# Design review: a nanobody against a bacterial SCP2 domain-containing protein

The starting design is a 124-residue nanobody modelled against a bacterial SCP2 domain-containing protein, with its CDR3 running along a target strand and the adjoining loop.

Target sequence: MDLATLTAGMKERIEAKPAFGNSVKFDFGDAGKIHIDGKNGNTVTNDDGAADCTLKIALGDFIDMVEGRLNGMNAFMSGKLKVDGDMSVAMKLQSIIG

Starting design: QVQLVESGGGMVQPGGSLRLSCAASGFTISGYFMSWVRRAPGKGPEWVSTISDKGDLTSYADSVKGRFTISRDNAKNTLYLQMNSLKPEDTALYYCTAIPARSEYGLTPEDLYWGQGTQVTVSS

Folding the sequences together gives this model.
Amino acid sequence: MDLATLTAGMKERIEAKPAFGNSVKFDFGDAGKIHIDGKNGNTVTNDDGAADCTLKIALGDFIDMVEGRLNGMNAFMSGKLKVDGDMSVAMKLQSIIG
Amino acid sequence: QVQLVESGGGMVQPGGSLRLSCAASGFTISGYFMSWVRRAPGKGPEWVSTISDKGDLTSYADSVKGRFTISRDNAKNTLYLQMNSLKPEDTALYYCTAIPARSEYGLTPEDLYWGQGTQVTVSS
Repeated sequence: MDLATLTAGMKERIEAKPAFGNSVKFDFGDAGKIHIDGKNGNTVTNDDGAADCTLKIALGDFIDMVEGRLNGMNAFMSGKLKVDGDMSVAMKLQSIIG
Repeated sequence: QVQLVESGGGMVQPGGSLRLSCAASGFTISGYFMSWVRRAPGKGPEWVSTISDKGDLTSYADSVKGRFTISRDNAKNTLYLQMNSLKPEDTALYYCTAIPARSEYGLTPEDLYWGQGTQVTVSS
């Protein structure tokens, strides 16, 4: 699964949900970014913009999370996930990621 | 001087209840998300529950949903975990940890405050 496919899946996952209310960015390093703007209709892009919360994680570990093989808090506790910004935004993401 | 001290662990039969406490000193928990993490024999750490700094957001591992309730009293600087319908698989050393509500530098587990843990043993 590449970034483009993952981004398309994220768009489908979020369009059916109420506006998230915050912005969040997943930072996969050299593999790219997924930016979700929950202040404007849950818009999903690959742009590197500002966000209320940035989640730094390897692309492979993120795929494991969205497929249910890795719990987000356990990823954080094992050092696979780093969190910048507003922790409450990170907590709200569990309903979206799974 | 920062310290988290867990208490309330013990031995209990399956189906029983326990209430864990985590008392903080040297800092105020009002700016922190608080979590319970447990370590069962022969296993790595397992996240149990988290409560936001204001108490308005809570989250639970699937294995404890409906049985455990996290709460906090910021005025008493204390975190709680009410554990009902306990099972043998809940046997573990239970730690509390304090997670800053905001971070500027990619927060990791090494940046957190940790307690020493309280033992919970569920056996007939």

Numbering is sequential along each chain, and residues belong to the binder unless marked as the target's. CDR3 makes backbone hydrogen bonds to target Val83, Asp84, Gly85 and Met87. CDR1 and CDR2 cover the helix carrying target Met91, while the framework and the end of CDR3 meet the helix carrying target Phe76 and Met77.

All structures are predicted, and each outcome comes from comparing computed interfaces rather than from measurement. Every round modifies the best design so far, called the parent.

## Round 1: Phe33Arg/Leu107Tyr

Phe33 in CDR1 rests on target Met87, Ser88 and Met91. Leu107 in CDR3 touches target Phe76 and pairs its backbone with target Val83. The changes rank far worse and are dropped. Neither new residue can be placed reliably, though putting arginine's charge between two methionines is a plausible cost.

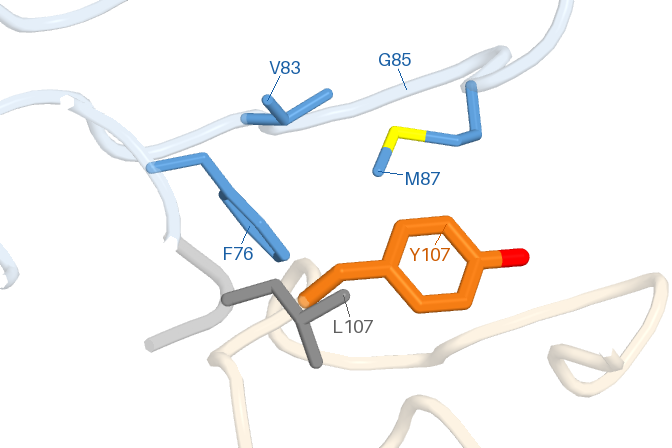
Leu107Tyr beside target Phe76, Val83 and Met87, with the old side chain gray, the new one orange and target residues blue. The close-ups each come from a single predicted structure, whose polar contacts are dashed; the discussion ignores those that don't recur across predictions.

## Round 2: Ile99Val/Tyr105Lys

In CDR3, Ile99 contacts target Met87, and Tyr105 makes a backbone hydrogen bond to target Asp84. The variant scores level with the parent, which stays. Both new residues only graze the target, while Leu107 gains contact with target Met87, perhaps compensating for the shorter valine.

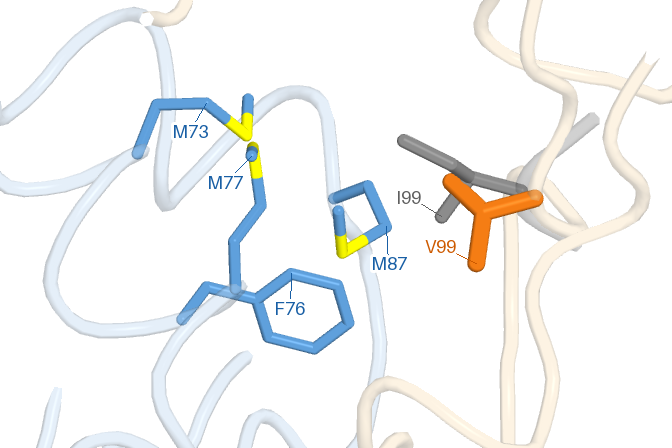
Ile99Val among target Met73, Phe76, Met77 and Met87.

## Round 3: Leu107Phe/Leu112Pro

Both CDR3 leucines lie against target Phe76, and Leu107 also bonds to the backbone of target Val83. Replacing them is predicted to impair binding, so both remain. Phe107 touches target Val83 and Met87 but lacks the backbone bond, Pro112 makes no lasting contact, and Tyr105 loses its bond to target Asp84. Disturbed pairing with the strand is a likely cause.

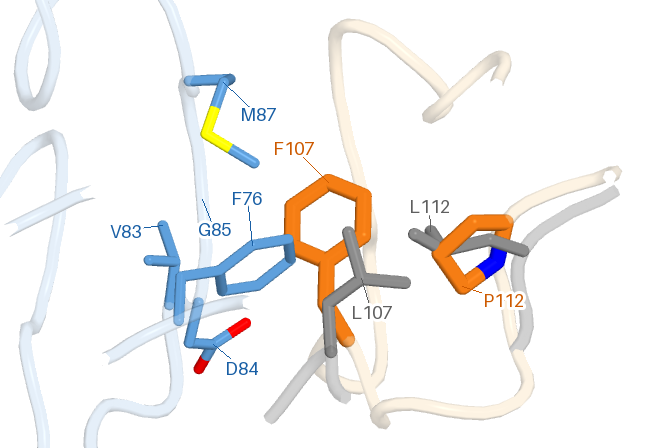
Leu107Phe/Leu112Pro near target Phe76, Val83 and Met87.

## Round 4: Phe33Gln/Leu112Ser

Phe33 covers target Met87, Ser88 and Met91, and Leu112 meets target Phe76. This pair ranks about the same and is not adopted. Gln33 still reaches both methionines, suggesting that an aromatic ring is unnecessary. Ser112 has no stable contact, but Ile99 now reaches target Phe76 and may offset the loss.

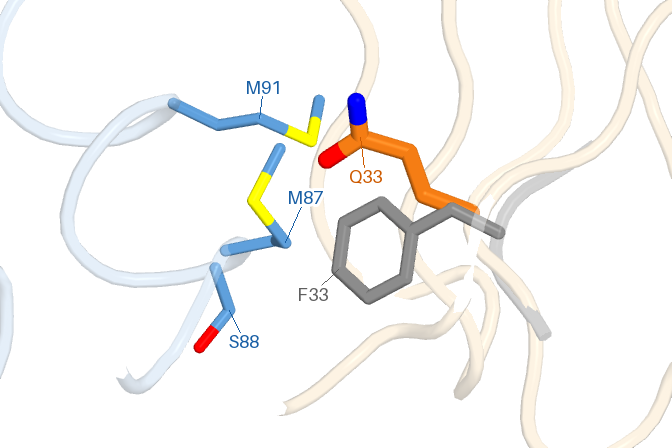
Phe33Gln beside target Met87, Ser88 and Met91.

## Round 5: Thr58Ile/Pro109Ala

Thr58 in CDR2 only brushes target Met91, while Pro109 in CDR3 sits on target Phe76 and Met77. Together the changes are expected to enhance affinity, and they enter the parent. Ile58 remains peripheral, Ala109 keeps target Met77, and Ile99 gains target Phe76. The loop may settle differently, but the contacts do not clearly explain the gain.

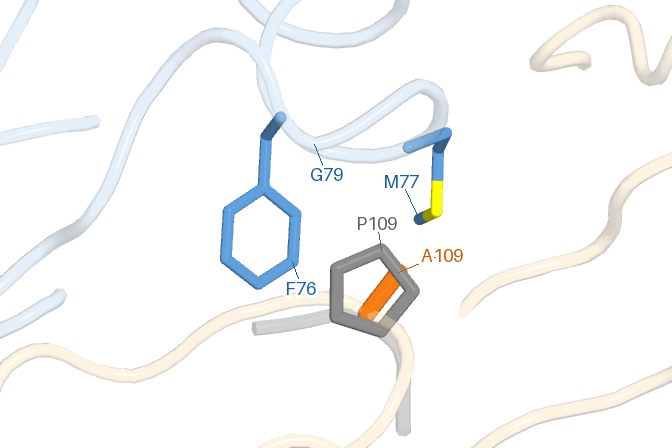
Pro109Ala beside target Phe76, Met77 and Gly79.

## Round 6: Ser103Tyr/Ala109Tyr

Ser103 in CDR3 hydrogen-bonds to the backbones of target Val83 and Gly85, and Ala109 touches target Met77. The variant scores below the parent and is set aside. Tyr103 keeps only the bond to target Gly85, while Tyr109 spreads across target Met77, Ser78 and Gly79. Trp47, Ile99 and Tyr105 all lose contacts, suggesting that the added bulk displaces neighbours.

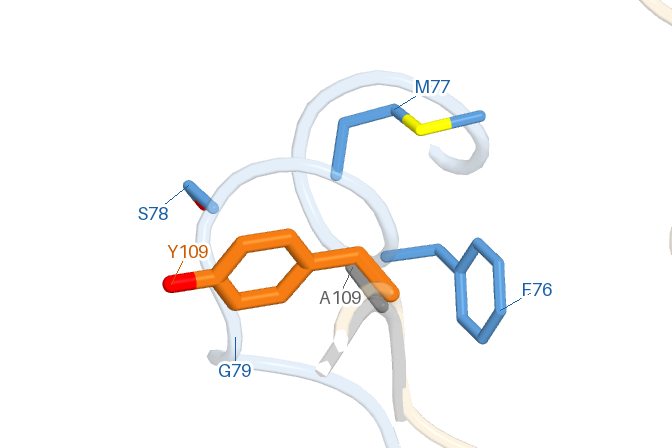
Ala109Tyr near target Phe76, Met77, Ser78 and Gly79.

## Round 7: Ser103Gly/Ala109Pro

The same residues change again: Ser103, bonded to target Val83 and Gly85, and Ala109, on target Met77. Predicted binding is essentially unchanged, and the parent stands. Gly103 retains the backbone bond to target Gly85, and Pro109 touches target Phe76, Met77 and Gly79. The serine hydroxyl appears dispensable, and either compact residue seems to fit at 109.

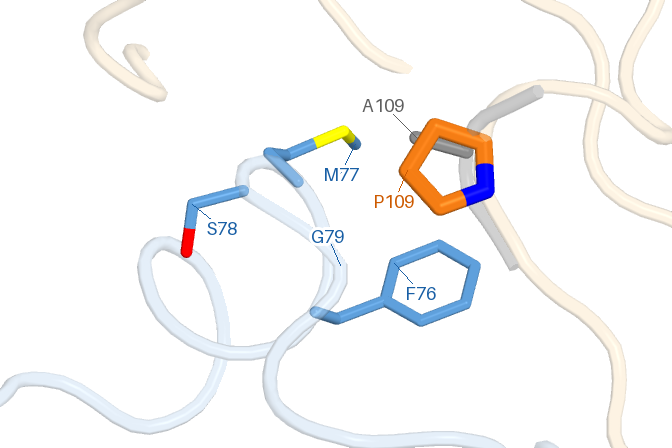
Ala109Pro near target Phe76, Met77, Ser78 and Gly79.

## Round 8: Thr50Tyr/Arg102Lys

Thr50 in CDR2 contacts target Met91, and Arg102 in CDR3 forms a salt bridge with target Asp86. The pair is expected to reduce affinity and is discarded. Tyr50 adds target Met73, but Trp47 loses target Met77 and Leu57 loses target Met91. Lys102 touches target Asp86 without the bridge. Crowding by the tyrosine is plausible, although neither change is tested alone.

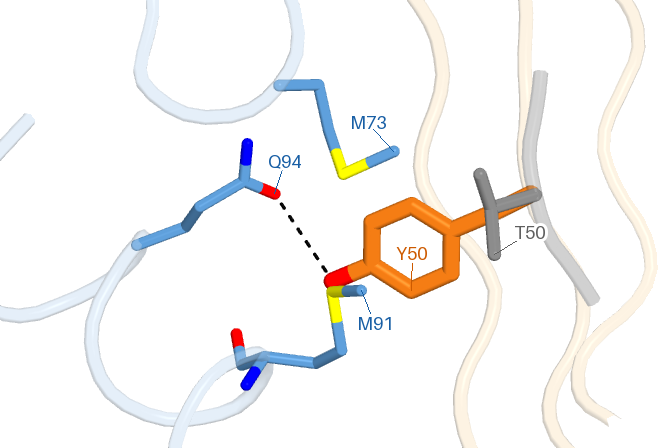
Thr50Tyr among target Met73, Met91 and Gln94.

## Round 9: Arg102Tyr/Tyr105Phe

Arg102 pairs with the charge of target Asp86, and Tyr105 bonds through its backbone to target Asp84. The result ranks alongside the parent, which is retained. Tyr102 lies against target Gly85 and Asp86, and Phe105 preserves the backbone bond. Neither the salt bridge nor the hydroxyl at 105 seems essential.

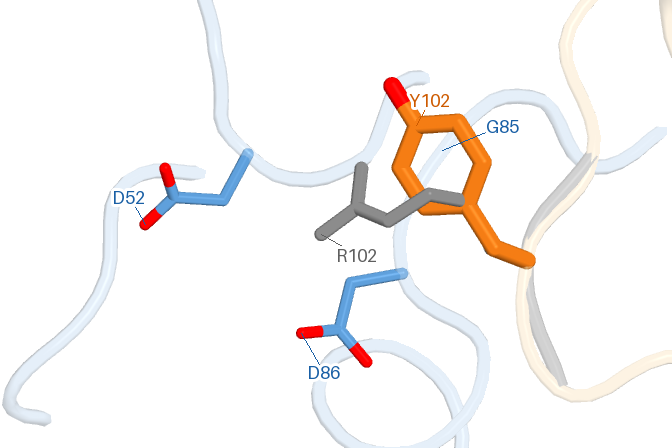
Arg102Tyr near target Asp52, Gly85 and Asp86.

## Round 10: Pro100Phe/Leu107Tyr

Pro100 in CDR3 grazes target Met87, while Leu107 meets target Phe76 and the backbone of target Val83. The changes leave the ranking about where it was and are not kept. Phe100 stays marginal, Tyr107 keeps leucine's contacts and adds target Met87, and Trp47 loses some of its hold. Tyrosine can thus fit at 107, which points to Arg33 as the likelier problem in round 1.

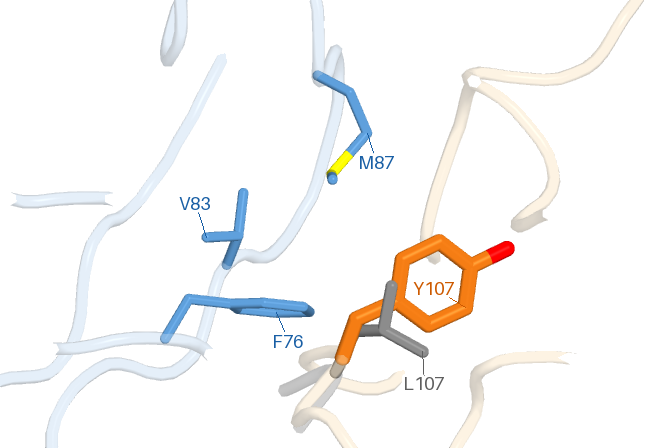
Leu107Tyr beside target Phe76, Val83 and Met87.

## Round 11: Pro100Leu/Tyr105Ser

Pro100 lies at the fringe of target Met87, and Tyr105 has its backbone bond to target Asp84. This combination is predicted to improve binding and becomes the parent. Both new residues make little contact, and Trp47 loses several partners. However, Thr50, Leu107 and Leu112 gain target Met73, Met87 and Met77 respectively, so the benefit may be indirect, through a closer fit to the methionines.

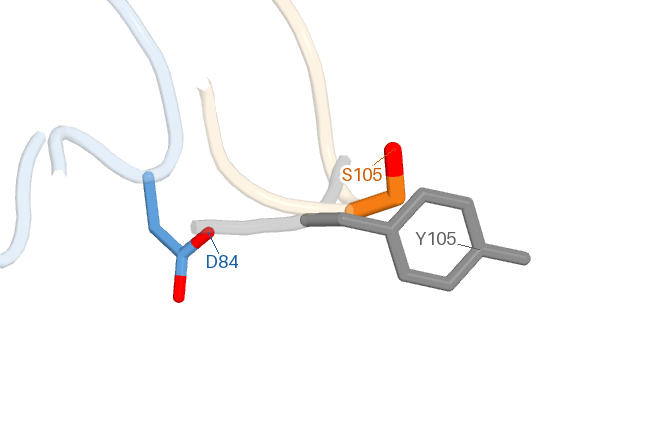
Tyr105Ser beside target Asp84.

## Round 12: Phe33Thr/Leu57Trp

Phe33 covers target Met87, Ser88 and Met91, and Leu57 in CDR2 covers target Ser88, Met91 and Lys92. The variant scores far below the parent and is dropped. Thr33 retains only target Met87, and Trp57 only target Lys92. Both positions let go of target Met91, and uncovering that hydrophobic side chain probably accounts for much of the loss.

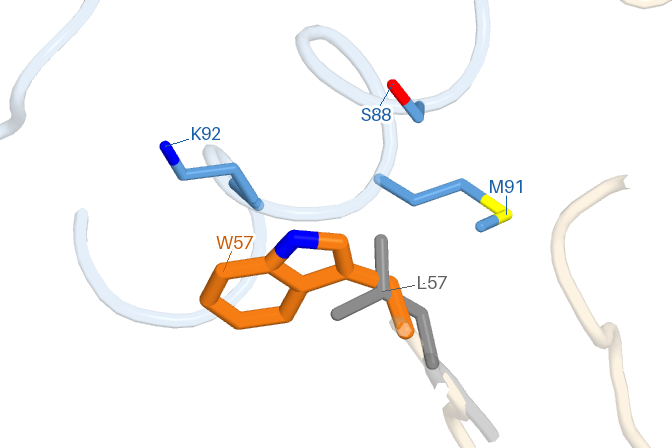
Leu57Trp near target Ser88, Met91 and Lys92.

## Round 13: Leu57Gln/Leu100Tyr

Leu57 lies along target Ser88, Met91 and Lys92, whereas Leu100 hardly reaches target Met87. The pair ranks worse, leaving the parent in place. Gln57 hydrogen-bonds to target Ser88 and keeps target Met91 but loses target Lys92, and Tyr100 remains peripheral. Polar bonds must compete with water and may not repay the lost hydrophobic packing.

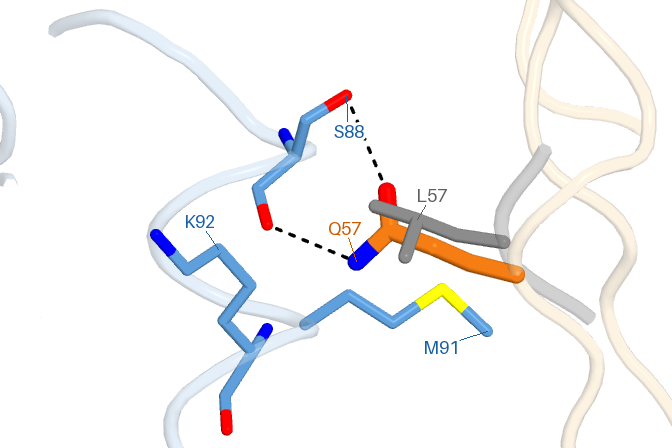
Leu57Gln near target Ser88, Met91 and Lys92.

## Round 14: Phe33Ile/Glu104Arg

Phe33 sits on target Met87, Ser88 and Met91, and Glu104 in CDR3 skims target Asp84. These changes score above the parent and are carried forward. Ile33 holds both methionines, while Ser52 gains target Met91, Ile99 target Met87 and Trp47 target Asn71. A smaller hydrophobe may let its neighbours close in. Arg104 makes little contact but could ease repulsion near the aspartate, so either change may contribute.

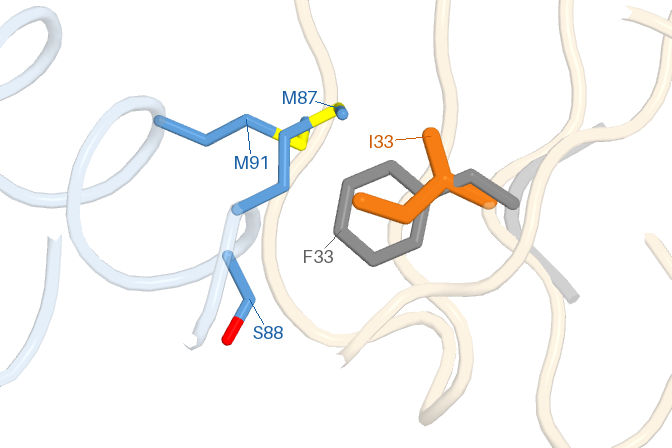
Phe33Ile beside target Met87, Ser88 and Met91.

## Round 15: Leu57Tyr/Gly106Phe

Leu57 now contacts target Met91 and Lys92, and Gly106 in CDR3 lightly touches target Lys82, Val83 and Asp84. Expected affinity is about the same, so the parent stays. Tyr57 keeps leucine's partners, and Phe106 covers that strand segment plus target Thr54 and Lys56. The added contact brings no evident gain, perhaps because the surface is largely polar.

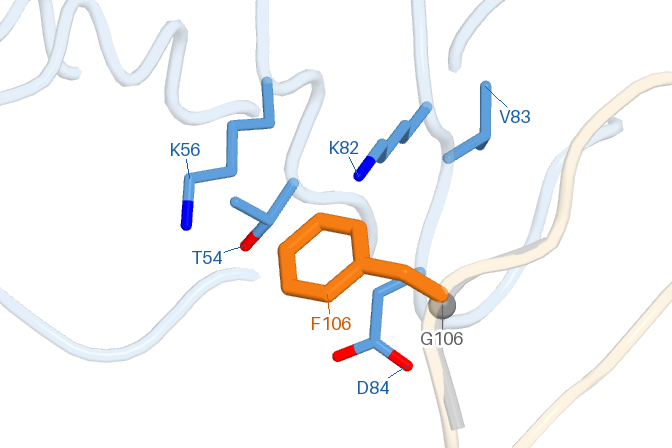
Gly106Phe with target Thr54, Lys56, Lys82, Val83 and Asp84.

## Round 16: Leu57Tyr/Arg102Lys

Leu57 rests on target Met91 and Lys92, and Arg102 makes its salt bridge to target Asp86. The variant ranks better and takes over as parent. Tyr57 meets the same residues as leucine, and Lys102 touches target Asp86 without the bridge. The contacts offer no clear explanation, and since both changes appeared earlier in pairs that brought no gain, context probably matters.

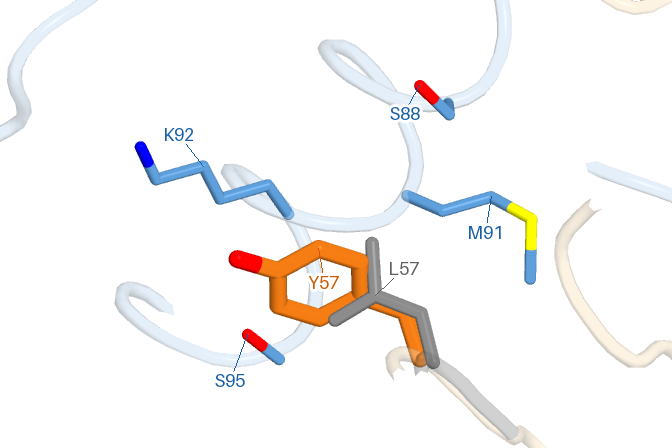
Leu57Tyr near target Ser88, Met91, Lys92 and Ser95.

## Round 17: Ser105Tyr/Thr108Val

In CDR3, Ser105 brushes target Val83 and Asp84, and Thr108 lies against target Lys82. The changes are predicted to impair binding and are not retained. Tyr105 adds no packing, Val108 keeps target Lys82, and Ala109 loses target Phe76. Either the bulk at 105 or the missing hydroxyl at 108 might shift the loop.

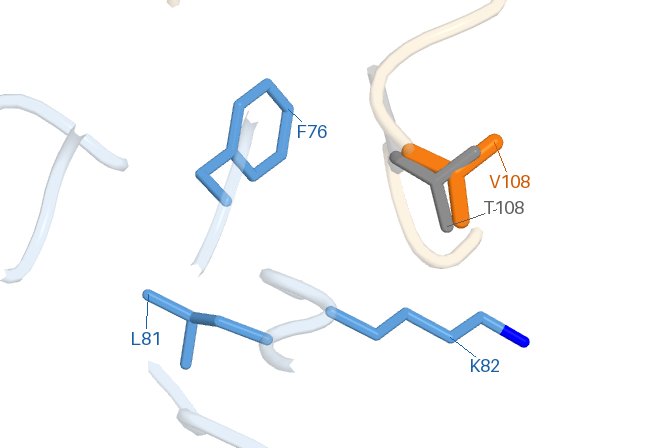
Thr108Val beside target Phe76, Leu81 and Lys82.

## The final design

The best design is the one from round 16, carrying Phe33Ile/Leu57Tyr/Thr58Ile/Pro100Leu/Arg102Lys/Glu104Arg/Tyr105Ser/Pro109Ala. It ranks far better than the start, and its interface is predicted with confidence.

Final sequence: QVQLVESGGGMVQPGGSLRLSCAASGFTISGYIMSWVRRAPGKGPEWVSTISDKGDYISYADSVKGRFTISRDNAKNTLYLQMNSLKPEDTALYYCTAILAKSRSGLTAEDLYWGQGTQVTVSS

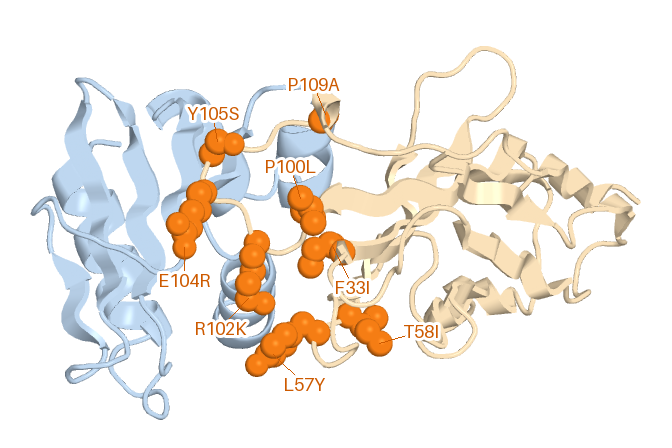
The final complex, with the target pale blue, the binder pale orange and side chains that differ from the start as orange spheres.

## What this target wants from a binder

The predictions favor a CDR3 whose backbone pairs with the target, flanked by hydrophobic packing. Positions 101, 103 and 107 bond to target Met87, Gly85 and Val83 respectively. Serine or glycine suits 103, and leucine or tyrosine can preserve the pairing at 107. Because all changes came in pairs, these and other single-position preferences are inferences.

On one side, target Met87 and Met91 favor steady cover, best supplied here by isoleucine at 33 and tyrosine or leucine at 57, with small residues at 50 and 52. On the other, Val37, Trp47, Ile99, Leu112 and Trp114 cover target Met73, Phe76 and Met77, alongside a compact alanine or proline at 109. The best design also has serine at 105 and positive charges near target Asp84 and Asp86, although a salt bridge appears optional.

The predictions argue most strongly against arginine at 33 and against pairs that uncover target Met91, such as Thr33 with Trp57. They also disfavor designs that break the backbone bond to target Val83, place glutamine at 57, or add tyrosine at 50 or 109, where new contacts seem to come at the expense of existing ones.